# Antibody substitutions against 3-dehydroquinate dehydratase

The target was a bacterial 3-dehydroquinate dehydratase.

Target sequence (residues cited without a prefix): MKILVINGPNLNMLGKREPHIYGNATLDDLISFIKDTFRENFEIEFFQSNHEGEIIDKLHEASDIFDGVVINPGAFSHYSYAIYDAIKSININCVEVHISNIHQRQEEFRKKSVTAGACIGQISGFGFYGYILAINALVNSI

Starting antibody Fv (heavy chain H: and light chain L:, each numbered sequentially): VH: EVQLVESGGGLVQPGGSLRLSCAASGFDSSYYNMSWVRQAPGKGPEWVANIGTDGNNKHYVDSVKGRFTISRDNAKNSLYLQMNSLRAEDTAVYYCARIEYYFGYLDYWGQGTLVTVSS VL: DIQMTQSPSSLSASVGDRVTVTCRASEFVYNSVNWYQQKPGKAPKVLIYAAKRLQSGVPSRFSGSGSGTDFTLTISSLQPEDFATYYCQQNNLHRFTFGQGTKLEIK

Folding the sequences together gives this model.
């Protein structure tokens, strides 16, 4: 079982931007938390990009390499039909994840995910545990 | 400095009502899920309720469903617990607590407010 | 709801001792277990989160281990300020439950 975890734009800035609001946890803390949780049970690869095209290329590559994808598209979730199409084009299941519950945000456009419809499901509002839940959902759906 | 200050506790008869308040300071509470936790005398903590950041996503322990309502006012940086149809077993110290953003543990607690339900 | 069962319910120990407290979840909770310390008349204070991660400002003599259903809090060398009650807590899926507590007393 081989799983790809994709983190979209600005997720490399966890723990750096507004730590007085969000605290100090970093992308490396997320990666280590996921690895600690699953240890040797799965092979998990991590990818982060701020570039829409790089995420699309990684998704295209994934269908030959991985059994499932967990994706946090960041802000691209709200408007990237290109990522939607990329997810639809591959033959492996994708689960979308958001750290916060995007449906509780103030701005209407930030509540919407255009990419979630291409995924087998969305997990939103469970912090870093959302990634754990997403991986478990893929394992049970494969 | 993060602070949570509960108020509104007191003595109330069974079947009565009480409204608890929690004033947050040192952080913007609108970014955090929030919790009420109670502790009966001589017992461990018991989770009571959680509320999401916009005030709509609420969860309760079964023993208080239909009687207690958690709410928040993000403009006032405040959290509330409306307690109706109070019972003797609701007697406890009630803590307001912040749910940490990434891992979901209770990283800051108030000092609590005592609710006593007695004839 | 997921029940959290702590063992032992109390124990006596001396300063300098190594102490272990265990916690078992009735269902699989991944790493969603936290440990709190409570002293009389005070609110609980988090020591360990996500099974093994040390909260900022907590001494390194505290450690956590386990995953799934079986979890352990260890104090490597007891200090006088460590005599308190310890609680485990699961936070899986927004319905939190606490263990019944382990009271650590001076021998």
């Amino acid at each position: 079982m081989k799983i790809l975890v994709i983190n979209g734009p600005n997720l490399n800035m966890l723990g750096k931007r507004e730590p007085h609001i969000y605290g100090n946890a970093t992308l490396d803390d997320l990666i280590s938390f996921i690895k600690d949780t699953f240890r040797e049970n799965f092979e998990i690869e991590f990818f982060q990009s701020n570039h829409e095209g790089e995420i699309i290329d990684k998704l295209h590559e994934a269908s030959d390499i991985f059994d499932g994808v967990v994706i946090n598209p960041g802000a691209f979730s709200h408007y990237s039909y290109a990522i939607y199409d990329a997810i639809k084009s591959i033959n492996i299941n994708c689960v979308e994840v958001h750290i916060s519950n995007i449906h509780q945000r103030q701005e209407e456009f930030r509540k919407k995910s255009v990419t979630a419809g291409a995924c087998i499901g969305q997990i939103s509002g469970f912090g870093f545990y959302g990634y754990i839940l997403a991986i478990n959902a893929l394992v049970n759906s494969i | 400095e993060v602070q949570l200050v509960e108020s509104g506790g007191g003595l109330v008869q069974p079947g009565g009502s009480l409204r608890l308040s929690c004033a947050a300071s040192g952080f913007d509470s609108s970014y955090y899920n929030m919790s009420w936790v109670r502790q009966a005398p001589g017992k461990g903590p018991e989770w009571v309720a959680n509320i999401g950041t916009d005030g709509n996503n609420k969860h309760y322990v079964d023993s208080v469903k239909g009687r207690f309502t958690i709410s928040r006012d993000n403009a006032k940086n405040s959290l509330y617990l409306q307690m109706n149809s109070l019972r003797a077993e609701d007697t406890a110290v009630y803590y307001c607590a912040r749910i940490e953003y990434y891992f979901g543990y209770l990283d800051y607690w108030g000092q609590g407010t005592l609710v006593t339900v007695s004839s | 709801d997921i029940q959290m069962t702590q063992s032992p319910s109390s124990l006596s120990a001396s300063v300098g001792d190594r102490v272990t407290v265990t916690c078992r979840a009735s269902e699989f909770v991944y790493n969603s277990v936290n440990w709190y310390q409570q002293k009389p008349g005070k609110a609980p204070k988090v020591l360990i989160y996500a099974a093994k991660r040390l909260q900022s400002g907590v001494p390194s003599r505290f450690s956590g281990s386990g995953s799934g259903t079986d979890f352990t809090l260890t104090i490597s060398s007891l200090q006088p300020e460590d005599f308190a009650t310890y609680y485990c807590q699961q936070n899986n899926l927004h319905r939190f439950t606490f263990g019944q507590g382990t009271k650590l007393e001076i021998k």

All structures and binding outcomes here were predicted by computer, and none was measured.

Design 1. H:D54G removed an aspartate in CDR-H2 that lay against Q104 and hydrogen-bonded to it through its own backbone. Compared with the starting antibody, which served as the reference, the predicted effect was negative. Glycine kept the backbone bond but lost the packing, which suggested that the side chain contributed too.

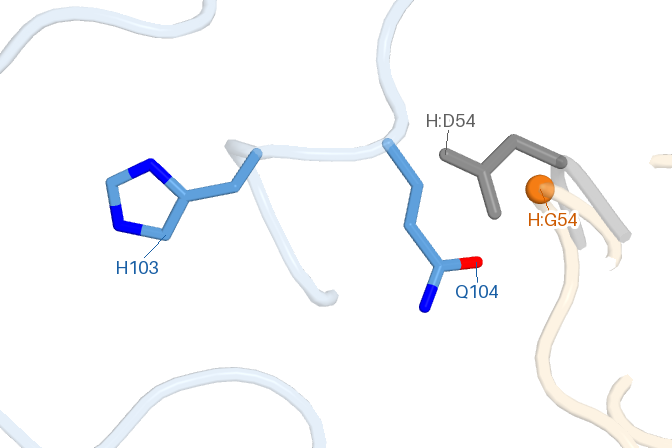
H:D54G beside H103 and Q104, with the old side chain in gray, the new one in orange and target residues in blue. Only one of the repeated predictions is pictured each time, with dashes for its possible hydrogen bonds; the text counts only contacts that most of the models share.

Design 2. In H:T53V+H:Y102D, the original threonine hydrogen-bonded to Q104. The tyrosine, in CDR-H3, nestled among L14, Y22, A25, I99 and F128 and shared a backbone hydrogen bond with F128. The pair was predicted to destabilize the complex greatly, and no reliable binding geometry emerged. Valine lacked the threonine hydroxyl, and aspartate brought a charge to largely nonpolar surroundings, so either could have been responsible.

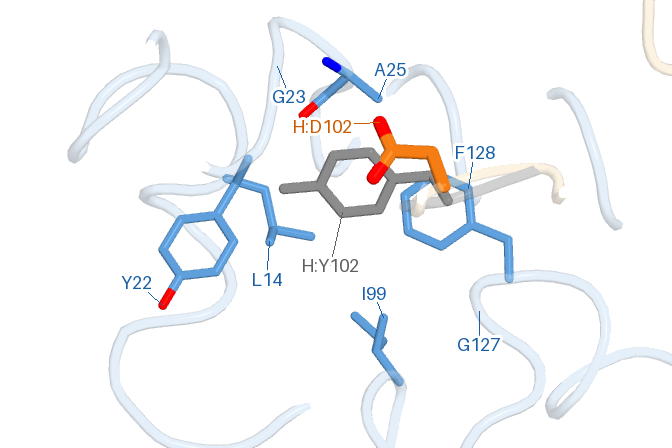
H:Y102D overlaid on the reference pose, among L14, Y22, A25, I99 and F128.

Design 3. H:N33R replaced a CDR-H1 asparagine that only grazed Q104. Its predicted effect was negative. Arginine merely brushed G125, and although H:D54 gained a hydrogen bond to Q104, H:H94's counterpart on the target, F126, was left without that histidine's packing. The long, charged side chain may have disturbed its neighbors without finding a partner.

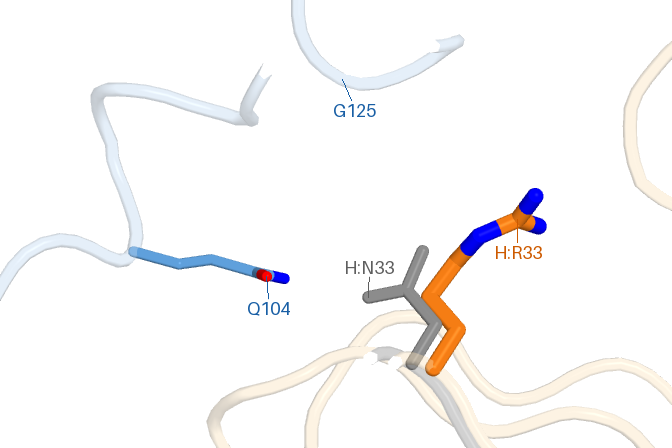
H:N33R with Q104 and G125.

Design 4. L:K52D reversed the charge of a CDR-L2 lysine that rested against D36 and formed a salt bridge with it. A large destabilization was predicted. The new aspartate sat close to D36, probably turning attraction into repulsion. Added packing of L:N31 on T37 and L:R53 on F33 did not compensate.

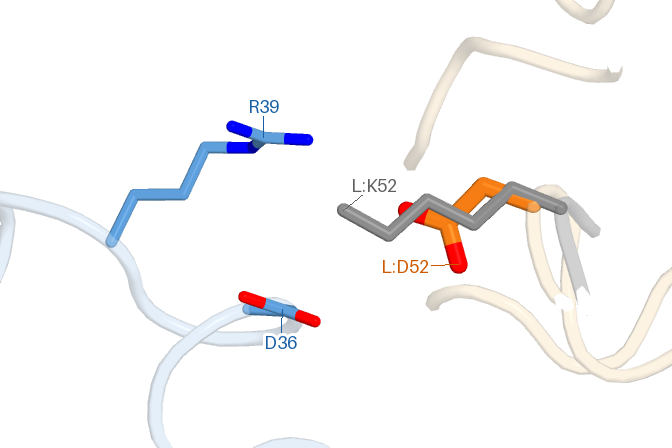
L:K52D with D36 and R39.

Design 5. L:L93Q altered a CDR-L3 leucine in contact with F126 and L133. The predicted effect was strongly negative, and the antibody could not be placed with confidence. A polar amide was presumably a poor match for these two hydrophobic side chains.

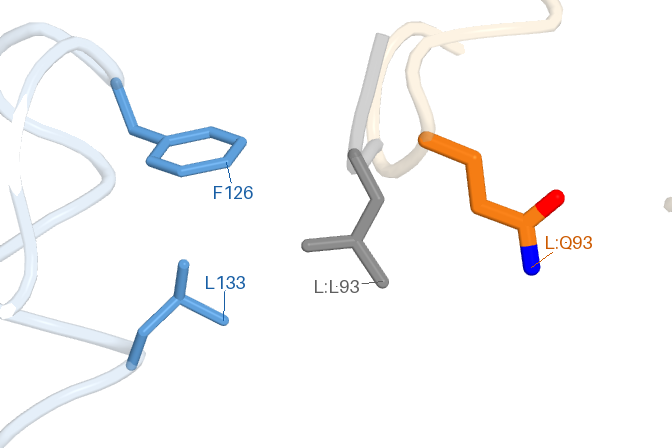
L:L93Q with F126 and L133.

Design 6. H:Y102W put a larger ring in place of the tyrosine held among L14, Y22, A25, I99 and F128. This was predicted to destabilize the complex severely. With the pose uncertain, no new contacts could be assigned, but tryptophan may have been too bulky for the pocket.

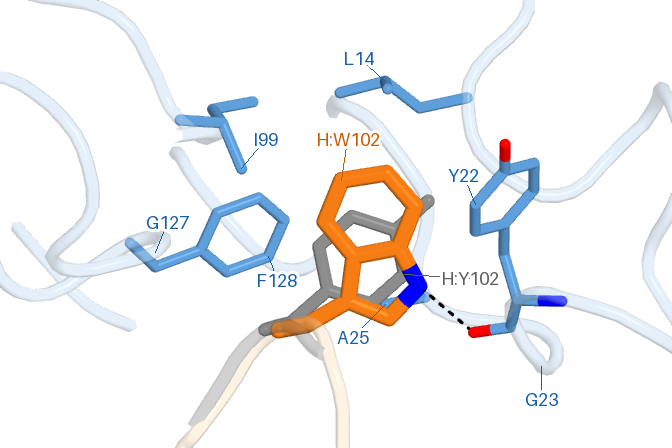
H:Y102W among L14, Y22, A25, I99 and F128.

Design 7. H:Y102G took the side chain out of that same pocket altogether. The predicted effect was strongly negative, again without a dependable pose. Glycine could in principle still bond to the F128 backbone, but it likely left the pocket empty and made the loop more flexible.

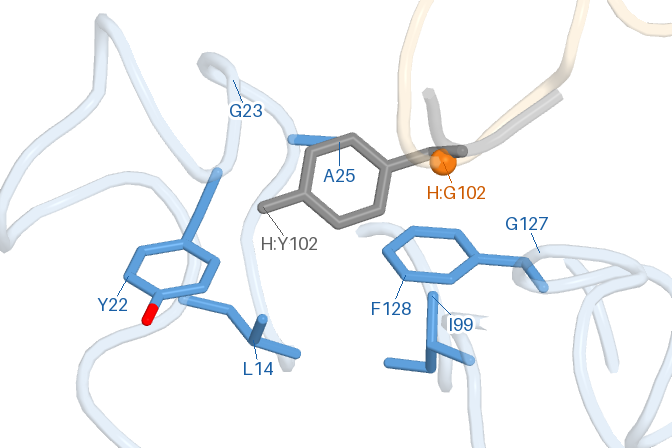
H:Y102G with L14, Y22, A25, I99 and F128.

Design 8. H:D54I+H:Y102G combined removal of the pocket tyrosine with replacement of the aspartate lying against Q104. The complex was predicted to be greatly destabilized, and its geometry was unresolved. Since H:Y102G alone had done much the same, little could be learned about the isoleucine.

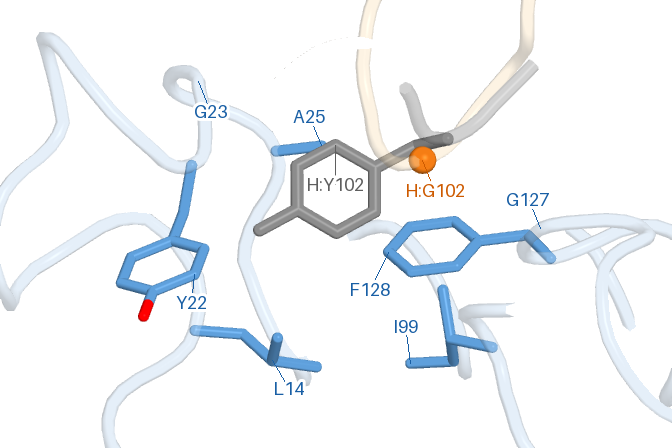
The H:Y102G substitution of design 8, with L14, Y22, A25, I99 and F128.

Design 9. H:G104L added a side chain at a CDR-H3 position that had no consistent contact with the target. It was predicted to stabilize the complex and became the reference. Leucine settled against F126 and neighboring H:F103 gained contact with Y129, while L:K52 lost its packing against D36. Covering more of the aromatic surface was the likely benefit.

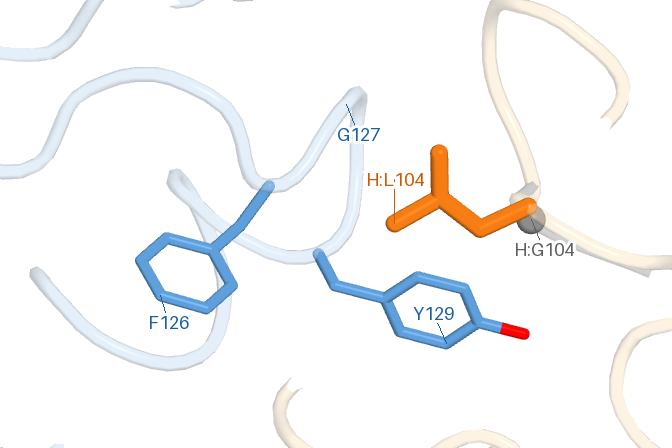
H:G104L with F126, G127 and Y129.

Design 10. H:Y31I+H:Y32D replaced two CDR-H1 tyrosines, the first touching I21 and the second hydrogen-bonding to its backbone. The predicted effect was about neutral, so the reference stayed. Isoleucine contacted I21 and Y22, whereas aspartate hardly reached I21. Elsewhere, L:K52 regained its packing against D36, but H:Y102 lost a bond to the Y22 backbone and L:Y30 its packing on N136. Either these tyrosines mattered little or the gains and losses cancelled.

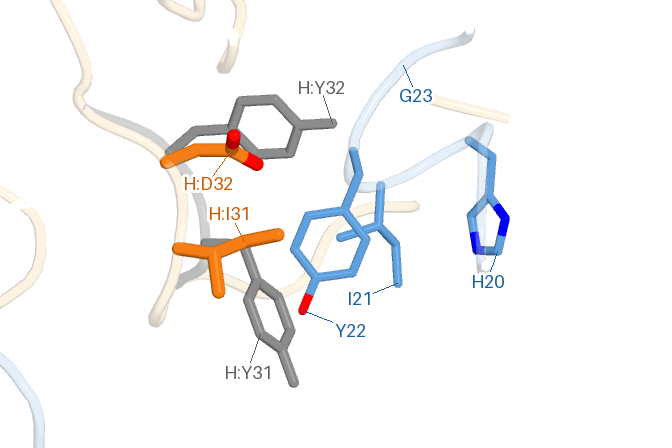
H:Y31I+H:Y32D with H20, I21, Y22 and G23.

Design 11. L:S32F+L:N91M enlarged a serine that leaned on Y129 and an asparagine that only skimmed it. Predicted stability was essentially unchanged, and the pair was not kept. Phenylalanine reached Y129, I132 and L133, and methionine and H:L104 both met Y129, while L:H94 lost a hydrogen bond to the G125 backbone. The extra packing brought no net gain, for reasons the contacts did not settle.

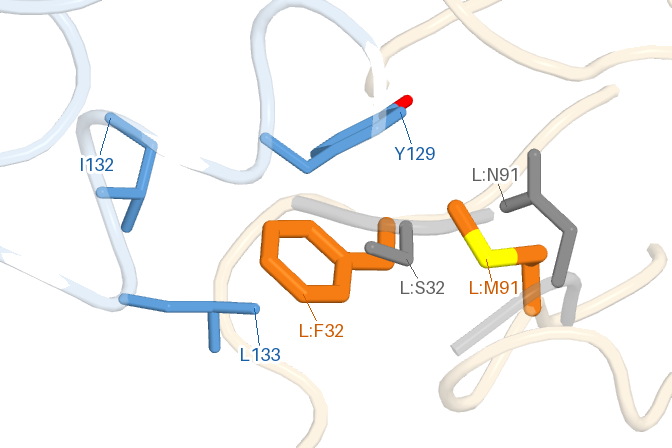
L:S32F+L:N91M with Y129, I132 and L133.

Design 12. H:N57G+L:S32A trimmed a CDR-H2 asparagine at the fringe of N101 and Q104, together with the serine against Y129. The predicted effect was positive, and this became the reference. Alanine kept the Y129 contact, while glycine remained marginal to Q104. H:D54 exchanged its backbone bond to Q104 for a side-chain one, H:N56 gained a backbone bond to Q104, and L:K52 again lay against D36. Glycine may have let the loop resettle, or alanine may have suited the ring better, but neither was tested alone.

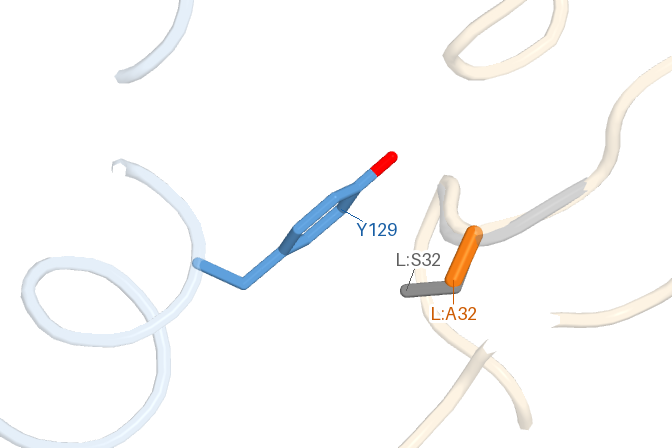
L:S32A with Y129.

Design 13. H:Y31K+H:Y101L replaced one tyrosine touching I21 and Y22 and another touching Y22, I99 and S100. No clear change in stability was predicted, and the reference was retained. Both new side chains kept only the Y22 contact, suggesting that the other contacts of these rings were dispensable.

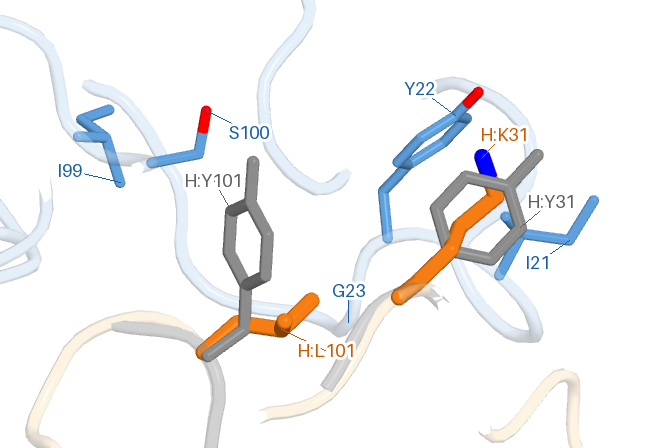
H:Y31K+H:Y101L with I21, Y22, I99 and S100.

Design 14. H:R98N+H:Y102Q changed an arginine with no lasting target contact and the pocket tyrosine, which in this reference also bonded to the Y22 backbone. The pair was predicted to stabilize the complex and was kept. Asparagine likewise made no steady contact. Glutamine gave up L14 and I99 but hydrogen-bonded to the backbones of Y22, N24 and A25, lay against Y22, G23, A25 and F128, and preserved the F128 backbone bond. H:F103 gained A25, while L:R53 lost its links to S32 and D36. A neutral amide plausibly satisfied the pocket's backbone groups as aspartate, tryptophan and glycine could not, although H:R98N may have contributed indirectly.

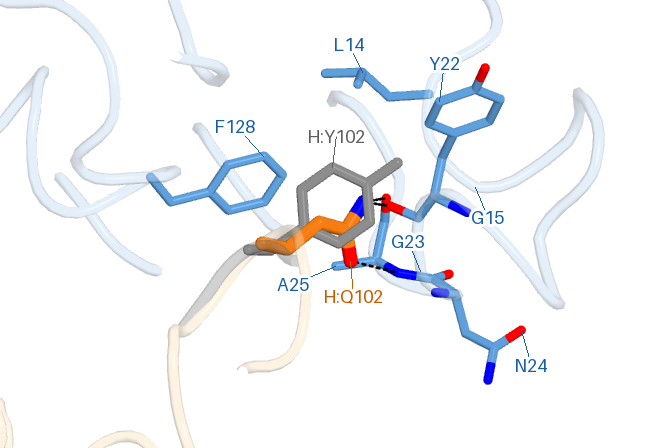
H:Y102Q with L14, G15, Y22, G23, N24, A25 and F128.

Design 14 was the best overall, carrying H:N57G+H:R98N+H:Y102Q+H:G104L+L:S32A. Its interface was modelled with confidence, and its predicted binding was far better than that of the starting antibody.

Final sequences: VH: EVQLVESGGGLVQPGGSLRLSCAASGFDSSYYNMSWVRQAPGKGPEWVANIGTDGNGKHYVDSVKGRFTISRDNAKNSLYLQMNSLRAEDTAVYYCANIEYQFLYLDYWGQGTLVTVSS VL: DIQMTQSPSSLSASVGDRVTVTCRASEFVYNAVNWYQQKPGKAPKVLIYAAKRLQSGVPSRFSGSGSGTDFTLTISSLQPEDFATYYCQQNNLHRFTFGQGTKLEIK

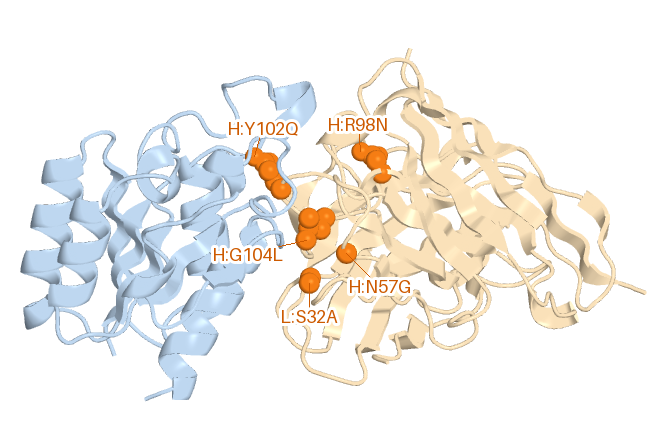
The final complex, with the target in pale blue, the antibody in pale orange and side chains that differ from the start as orange spheres.

The predictions favored a neutral side chain at H:102 that could both pack and hydrogen-bond between the Y22–A25 stretch and F128: tyrosine or, alongside H:R98N, glutamine. They favored leucine at H:104 against F126, leucine at L:93 against L133 and lysine at L:52 opposite D36. H:F103, never varied, covered F33, F128 and Y129. Around Q104, the preferred arrangement kept polar H:T53 and H:D54, with glycine at H:57 introduced together with alanine at L:32. H:31, H:32 and H:101 appeared tolerant in the pairs tried, and extra bulk against Y129 offered no advantage. The changes to avoid were an acid facing D36, glutamine at L:93, arginine at H:33, glycine at H:54, and tryptophan, glycine or probably aspartate at H:102.